Student: This site mixes acidic side chains with bulky, hydrophobic tryptophans. How does a nanobody accommodate both? The target is a DUF6578 domain-containing protein from Kocuria.

Target sequence: MEIFPGRRGRAHLSSWEQECCGSALRADETALVTLQSAPTMDEDLSGAPVDWLLVLHEDDGPGMPPAHRALVRVERVQEVRLLWQQVSADGVAWAVVPGSARLDDSGAMPGREELAGQEGGVDGWIVDLVILEDLGPQRW

Starting nanobody: QLQLVESGGGLVQAGGSMRLSCAASRNITDDMLGWHRQAPGKQRELVAYIKSDATPYADSVKGRFTISRDNTKNTVYLQMNSLKVEDTAVYYCAAIDLRTRILYWGQGTQVTVSS

Co-folded model of the target and the binder:
Amino acid sequence: MEIFPGRRGRAHLSSWEQECCGSALRADETALVTLQSAPTMDEDLSGAPVDWLLVLHEDDGPGMPPAHRALVRVERVQEVRLLWQQVSADGVAWAVVPGSARLDDSGAMPGREELAGQEGGVDGWIVDLVILEDLGPQRW
Amino acid sequence: QLQLVESGGGLVQAGGSMRLSCAASRNITDDMLGWHRQAPGKQRELVAYIKSDATPYADSVKGRFTISRDNTKNTVYLQMNSLKVEDTAVYYCAAIDLRTRILYWGQGTQVTVSS
């Protein structure tokens, strides 16, 4: 994982994580975040290649990938919307339609209070950011 | 294919406890697992999820609800304590198979908390 001052990159966060536990994040702000490497992120889910995952909660399991705390400047926030198709006769299984991701600039990712009770509208977020300071490995 | 069947719901007095179960039709060790709920007239909201060994919770249930799983039984649980009338909702189990990107929902179980 390459975290150093001046490094630009993209991070992904799922709507499940933001809706549960996330704080608002806005373009042009400085923020403290925790980033993990995203080498296996499926682009049909993220809508674009990404460098990192945003991590919103402590995960102190012994096998977890290294995560870093960082001070960042947020340059761009995009909503990720996916199309879902039913793949079971009883209507309980749904799959992402390959290639369906749409990215829309929003300028902000709402916090969990604003998102409360909302589902299916936004599937995830892409955040373009610049590393201002590496605050070191997250210890678990 | 994954089928999820919730059980354990019903009527309970405020301050009481209830345990929901979600039986899965296959091993779910590598899935992202969650419980959601939908109250009358409201949108479905996430309650808790399991990702690897982490079990984060929504603020409204933290300290009262516990999500867990037993991979030998292919079952996810939601232990709900100190129930409030505001917890009244249909509770849905959900799983994402991260390899295939398929989202699975159960059909829901009703929890009604009376004062």
């Amino acid at each position: 994982m390459e975290i150093f001052p001046g490094r630009r990159g993209r991070a992904h966060l799922s709507s499940w994580e933001q809706e549960c536990c996330g704080s608002a994040l806005r373009a042009d702000e400085t923020a403290l975040v925790t980033l993990q490497s995203a080498p296996t992120m499926d682009e049909d889910l993220s809508g674009a290649p990404v460098d990192w995952l945003l991590v919103l909660h402590e995960d102190d399991g012994p096998g977890m990938p290294p995560a870093h705390r960082a001070l960042v400047r947020v340059e761009r926030v995009q909503e990720v919307r996916l199309l879902w198709q039913q793949v079971s006769a009883d209507g309980v299984a749904w799959a992402v339609v390959p290639g369906s991701a749409r990215l829309d600039d929003s300028g902000a990712m709402p916090g969990r209070e604003e998102l409360a009770g909302q589902e299916g509208g936004v599937d995830g977020w892409i955040v373009d950011l610049v590393i201002l300071e590496d605050l070191g490995p997250q210890r678990w | 294919q994954l089928q999820l069947v919730e059980s354990g719901g019903g009527l309970v007095q405020a301050g009481g406890s209830m345990r929901l179960s979600c039986a899965a039709s296959r091993n779910i060790t590598d899935d992202m697992l969650g419980w959601h709920r939908q109250a009358p007239g409201k949108q479905r909201e996430l309650v808790a999820y399991i990702k690897s060994d982490a079990t984060p919770y929504a603020d409204s249930v933290k300290g009262r609800f516990t999500i867990s799983r037993d991979n030998t039984k292919n079952t996810v649980y939601l232990q709900m304590n100190s129930l409030k009338v505001e917890d009244t909702a249909v509770y849905y189990c959900a799983a994402i198979d991260l390899r295939t990107r398929i989202l699975y929902w159960g059909q829901g179980t009703q929890v009604t908390v009376s004062s």

Tutor: Every structure and binding effect here is a computed estimate, presumably reasonable but unmeasured. Numbering runs sequentially along each chain, without an antibody scheme. Each variant is built on and compared with the best design so far, the template.

Student: Binder Tyr49, in CDR2, touches target Trp16, Glu17 and Cys20 and hydrogen-bonds to His57, while CDR3's Ile102 touches target Ala95. What about Tyr49 to Arg with Ile102 to Thr?

Tutor: The pair is predicted to destabilize the complex, so the template stays. No reliable binding arrangement emerges, and neither mutation can be blamed alone.

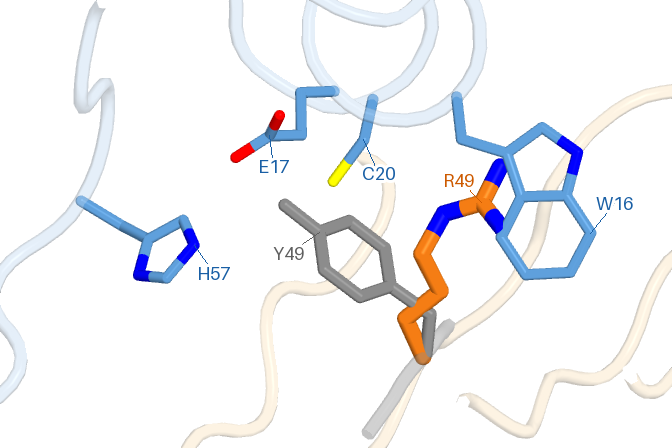
Tyr49 to Arg, overlaid on the earlier design's pose, with the old side chain gray, the new one orange, and target Trp16, Glu17, Cys20 and His57 blue. Dashes in these pictures mark polar contacts in a single prediction; some don't hold up in repeat predictions, and the text doesn't count them.

Student: And Tyr49 to Phe with Ser52 to Arg? That CDR2 serine grazes target Asp59.

Tutor: The modelled interaction is essentially unchanged, and neither is kept. Phe49 loses the hydrogen bond but keeps the same neighbours, suggesting the hydroxyl is dispensable. Arg52 only brushes target Asp60, Gly61 and Met64.

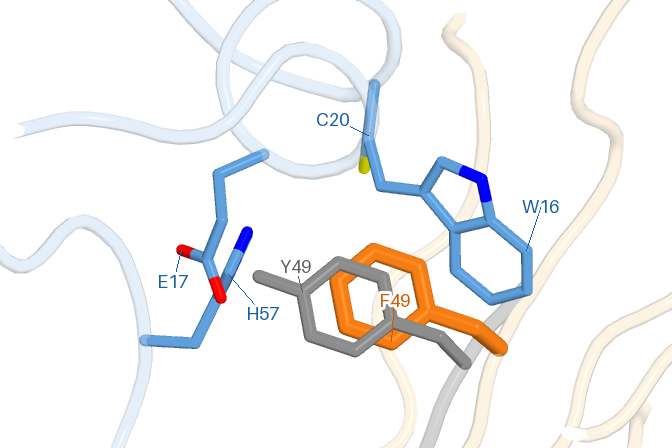
Tyr49 to Phe, with target Trp16, Glu17, Cys20 and His57.

Student: CDR3's Arg101 touches target Leu45 and forms salt bridges with Asp42 and Asp44. What does Arg101 to His do?

Tutor: It is predicted to stabilize the complex and joins the template. His101 retains only the contact with target Leu45, so the contacts don't explain the gain.

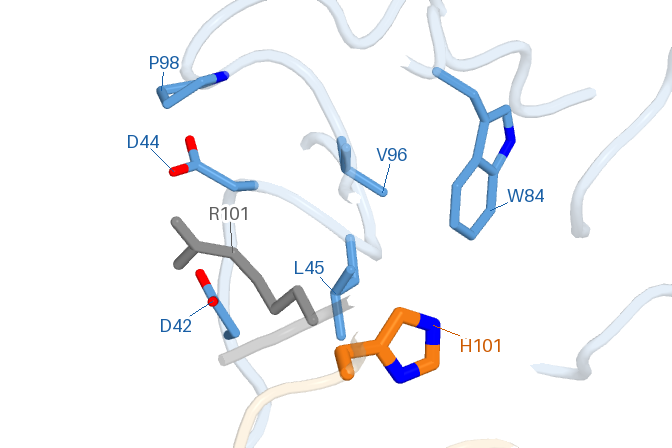
Arg101 to His, with target Asp42, Asp44 and Leu45.

Student: What about Lys51 to Tyr in CDR2, where lysine rests against target Asp59?

Tutor: The modelled interaction gets weaker, so lysine stays. Tyr51 just reaches target Met64, and a positive charge probably suits these acidic surroundings better.

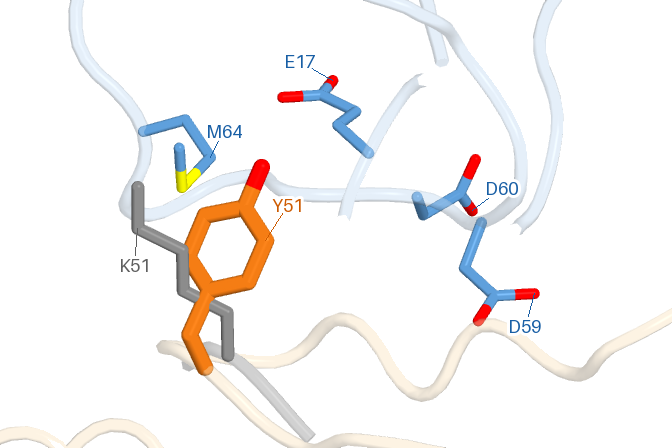
Lys51 to Tyr, with target Glu17, Asp59, Asp60 and Met64.

Student: CDR3's Ile96 lies against target Trp16. How does Ile96 to Phe fare?

Tutor: The modelled interaction gets much stronger, making this the template. Phe96 meets target Leu45 and Trp84 instead, plausibly filling hydrophobic space that isoleucine cannot reach. Binder Lys51 also gains a salt bridge to target Glu17, and binder His101 a hydrogen bond to target Asp42.

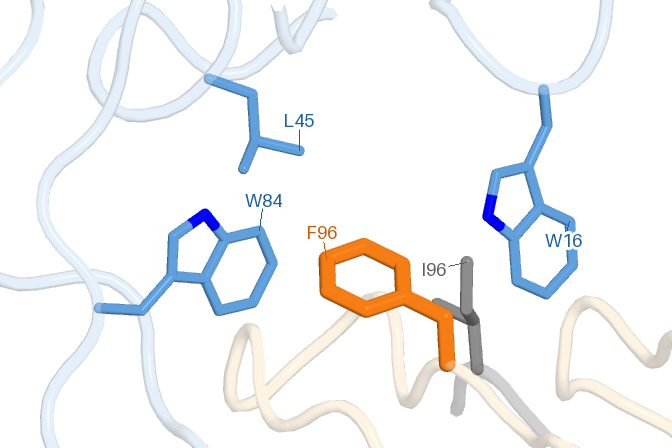
Ile96 to Phe, with target Trp16, Leu45 and Trp84.

Student: Suppose Phe96 to Tyr, beside target Leu45 and Trp84, accompanies Lys51 to Asn. The lysine now pairs with target Glu17 and Asp59.

Tutor: That is predicted to destabilize the complex greatly, so both are dropped. Asn51 makes no salt bridges, Tyr96 only skims its partners, and binder His101 loses hydrogen bonds to target Asp42 and Val96. Lost charge, a hydroxyl in hydrophobic surroundings, or both could be responsible.

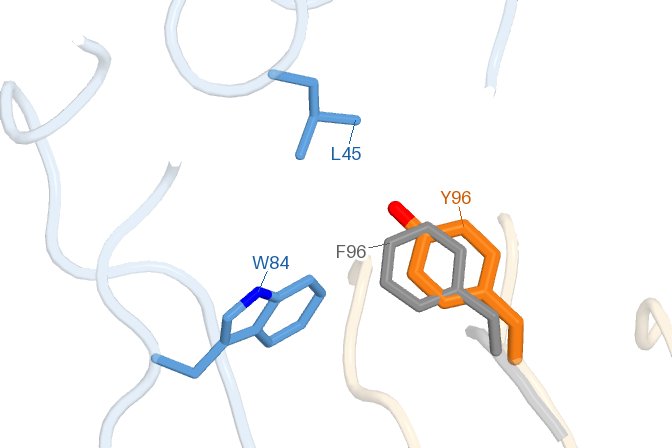
Phe96 to Tyr, with target Leu45 and Trp84.

Student: What about Tyr49 to Met, replacing the ring against target Trp16, Glu17 and Cys20?

Tutor: The modelled interaction gets much weaker. Met49 misses target Cys20, and a flexible chain probably covers this surface less well than a flat ring. Tyrosine stays.

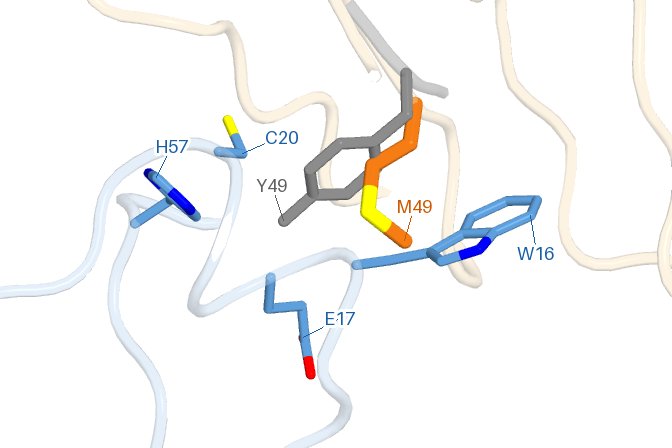
Tyr49 to Met, with target Trp16, Glu17, Cys20 and His57.

Student: Binder Ser52 now hydrogen-bonds to target Asp59. What follows from Ser52 to Gly?

Tutor: It is predicted to destabilize the complex, so serine remains. Glycine makes no lasting contact. The lost bond may matter, though arginine's tolerance alongside Phe49 suggests added flexibility could too.

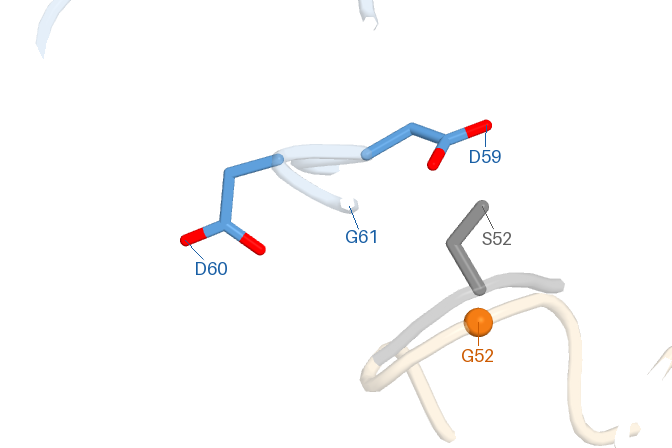
Ser52 to Gly, with target Asp59, Asp60 and Gly61.

Student: And replacing that same ring and hydrogen-bonding serine together, through Tyr49 to Lys and Ser52 to Leu?

Tutor: A large destabilization is predicted, and the template stands. Lys49 keeps only target Trp16, Leu52 finds no steady partner, and CDR3 loses contacts with target Trp84 and Val96. Losing the ring probably contributes, but the effects aren't separated.

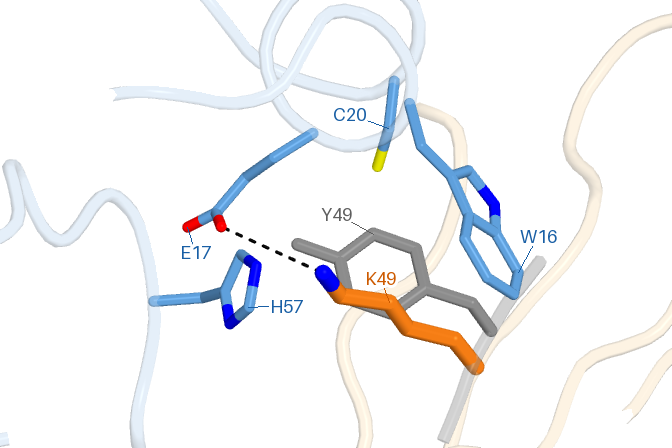
Tyr49 to Lys, with target Trp16, Glu17, Cys20 and His57.

Student: CDR2's Ala54 lightly contacts target His57 and Glu58. What about Ala54 to Asn?

Tutor: The modelled interaction weakens sharply, so alanine stays. Asn54 presses against both and hydrogen-bonds to the Glu58 backbone, but binder Leu46 and Leu103 lose target Cys20 and Trp16, respectively. Extra bulk may shift the binder off its hydrophobic contacts.

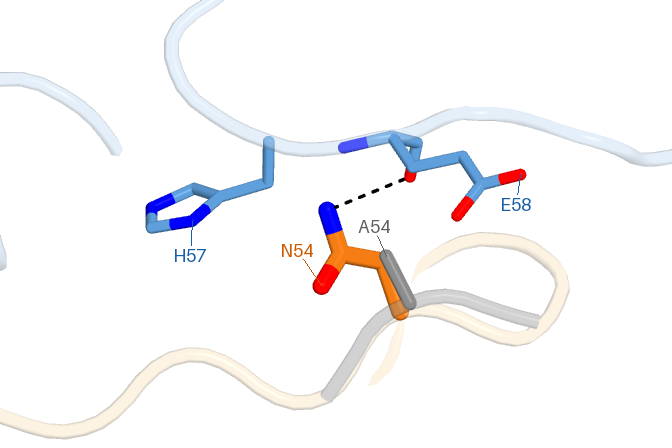
Ala54 to Asn, with target His57 and Glu58.

Student: Take Ser52 to Leu with Pro56 to Leu. The serine bonds to target Asp59, and the CDR2 proline leans on target His57.

Tutor: Together they are predicted to destabilize the complex severely, and neither is kept. Leu52 reaches target Met64, while binder Leu56 spreads across target Glu17, Cys20, Cys21, Leu56 and His57. Binder Met32 and Tyr49 lose contacts, perhaps through crowding.

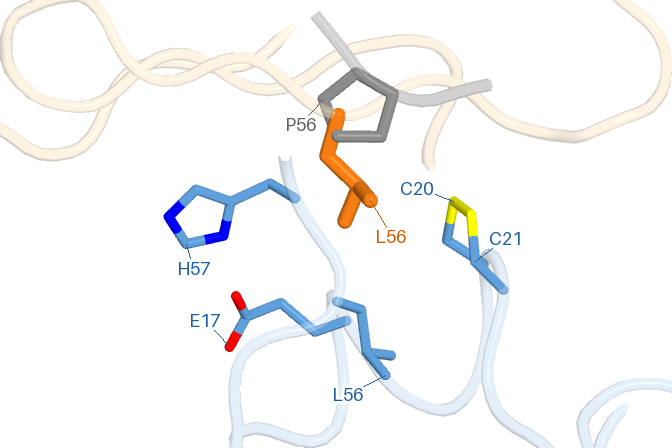
Pro56 to Leu, with target Glu17, Cys20, Cys21, Leu56 and His57.

Student: CDR2's Asp53 sits near target Asp60, while CDR3's Leu98 has no consistent target contact. What about Asp53 to Thr with Leu98 to Pro?

Tutor: The modelled interaction gets stronger, and both enter the template. Thr53 touches and hydrogen-bonds to target Asp60, and binder Trp105 settles against target Val92. Relieving charge repulsion is a plausible reason, although proline might also help by stiffening the loop.

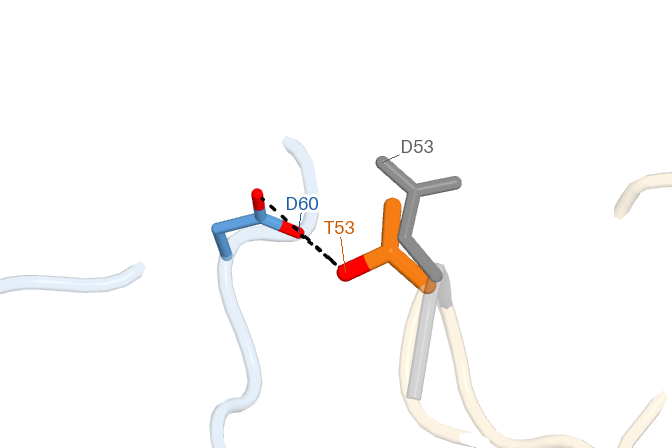
Asp53 to Thr, with target Asp60.

Student: CDR3's Leu103 contacts target Trp16 and Trp84, and its backbone hydrogen-bonds to that of target Trp94. What does Leu103 to Asp do?

Tutor: It is predicted to destabilize the complex strongly, so leucine remains. Asp103 keeps the backbone bond and target Trp84 but loses Trp16. Burying a charge among tryptophans is probably costly.

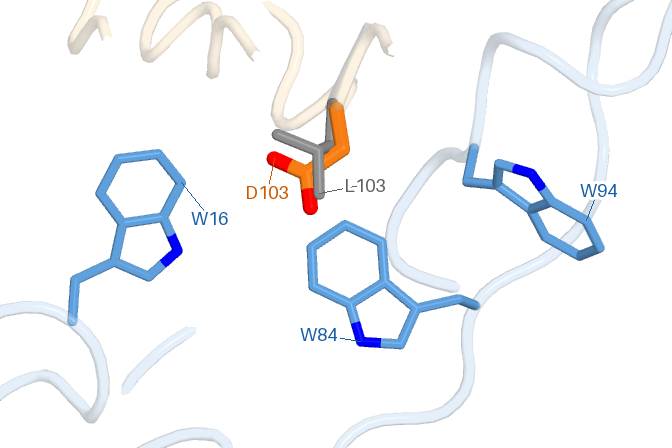
Leu103 to Asp, with target Trp16, Trp84 and Trp94.

Student: How about Met32 to Trp with Ala54 to His? The CDR1 methionine rests on target Trp16, and the alanine grazes target His57 and Glu58.

Tutor: The modelled interaction becomes far weaker, leaving the template unchanged. Trp32 scarcely reaches target Trp16, although His54 hydrogen-bonds to target His57 and the Glu58 backbone. Either larger side chain could disturb the fit.

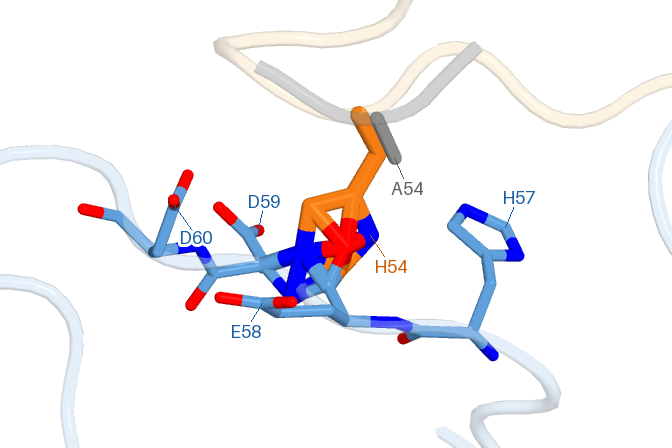
Ala54 to His, with target His57, Glu58, Asp59 and Asp60.

Student: And Thr53 to Arg, where threonine hydrogen-bonds to target Asp60?

Tutor: Predicted stability is about the same, so threonine stays. Arg53 forms a salt bridge with that aspartate, perhaps offset by the cost of desolvating and ordering a long side chain.

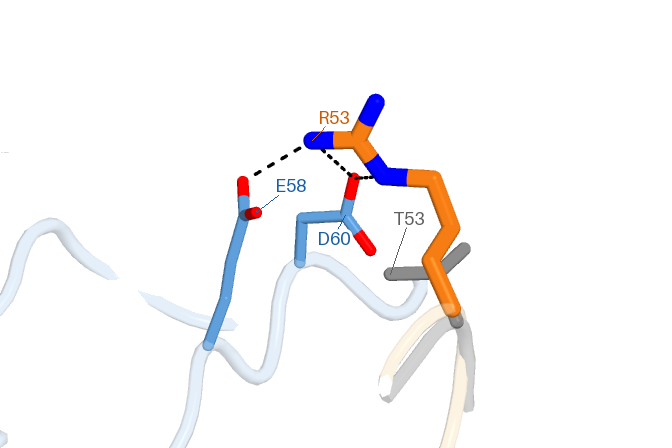
Thr53 to Arg, with target Glu58 and Asp60.

Student: What about Leu103 to Phe, where leucine meets target Trp16 and Trp84?

Tutor: A much weaker interaction is predicted, and leucine is retained. Phe103 keeps the same contacts, but binder Phe96 loses target Trp84 and binder His101 loses target Val96. The larger ring may displace its CDR3 neighbours.

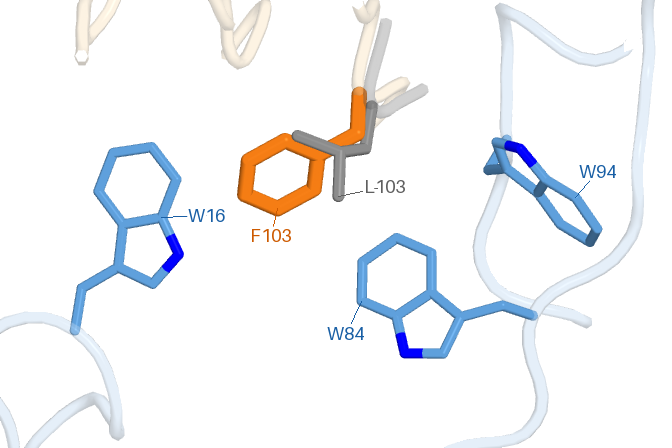
Leu103 to Phe, with target Trp16, Trp84 and Trp94.

Student: And Tyr49 to Thr, with tyrosine still covering target Trp16, Glu17 and Cys20?

Tutor: This is predicted to destabilize the complex greatly and is set aside. Thr49 reaches only target Trp16 and is probably too short, even though binder Pro56 picks up target Cys20 and Cys21.

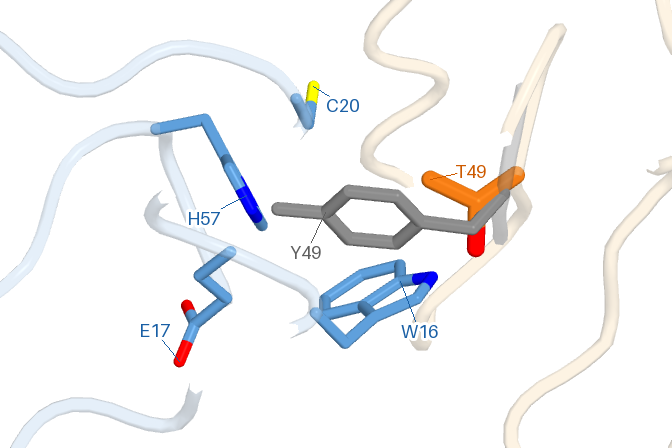
Tyr49 to Thr, with target Trp16, Glu17, Cys20 and His57.

Student: Which design comes out best overall?

Tutor: The one carrying Asp53 to Thr, Ile96 to Phe, Leu98 to Pro and Arg101 to His. Its modelled interaction is much stronger than the starting design's, and its interface is confidently predicted.

Final sequence: QLQLVESGGGLVQAGGSMRLSCAASRNITDDMLGWHRQAPGKQRELVAYIKSTATPYADSVKGRFTISRDNTKNTVYLQMNSLKVEDTAVYYCAAFDPRTHILYWGQGTQVTVSS

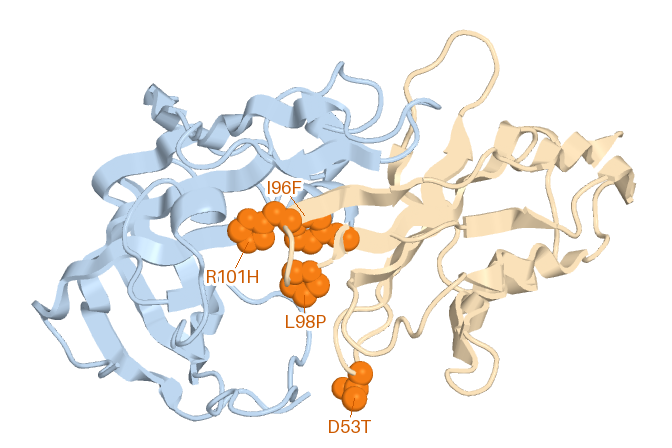
The whole final complex, with the target pale blue, the binder pale orange and side chains that differ from the start as orange spheres.

Student: So what does this target want from a binder?

Tutor: The predictions favor closely fitted hydrophobic contacts: an aromatic ring at binder position 49 across target Trp16 and Cys20, Phe96 against target Leu45 and Trp84, and Leu103 against both tryptophans. Backbone hydrogen bonds from binder positions 101, 103 and 105 follow the target's Val92 to Val96 stretch, with histidine preferred over arginine at 101.

Facing the acidic residues, they favor binder Lys51, Ser52 over glycine, and threonine or arginine at 53, though the move away from aspartate there is only seen together with Pro98. They disfavor nonaromatic replacements at 49, losing the charge at 51, added bulk at 54 and possibly at 32 and 56, and an acid or a larger ring at 103. New contacts at the edge appear to be a poor trade when they disturb the hydrophobic centre.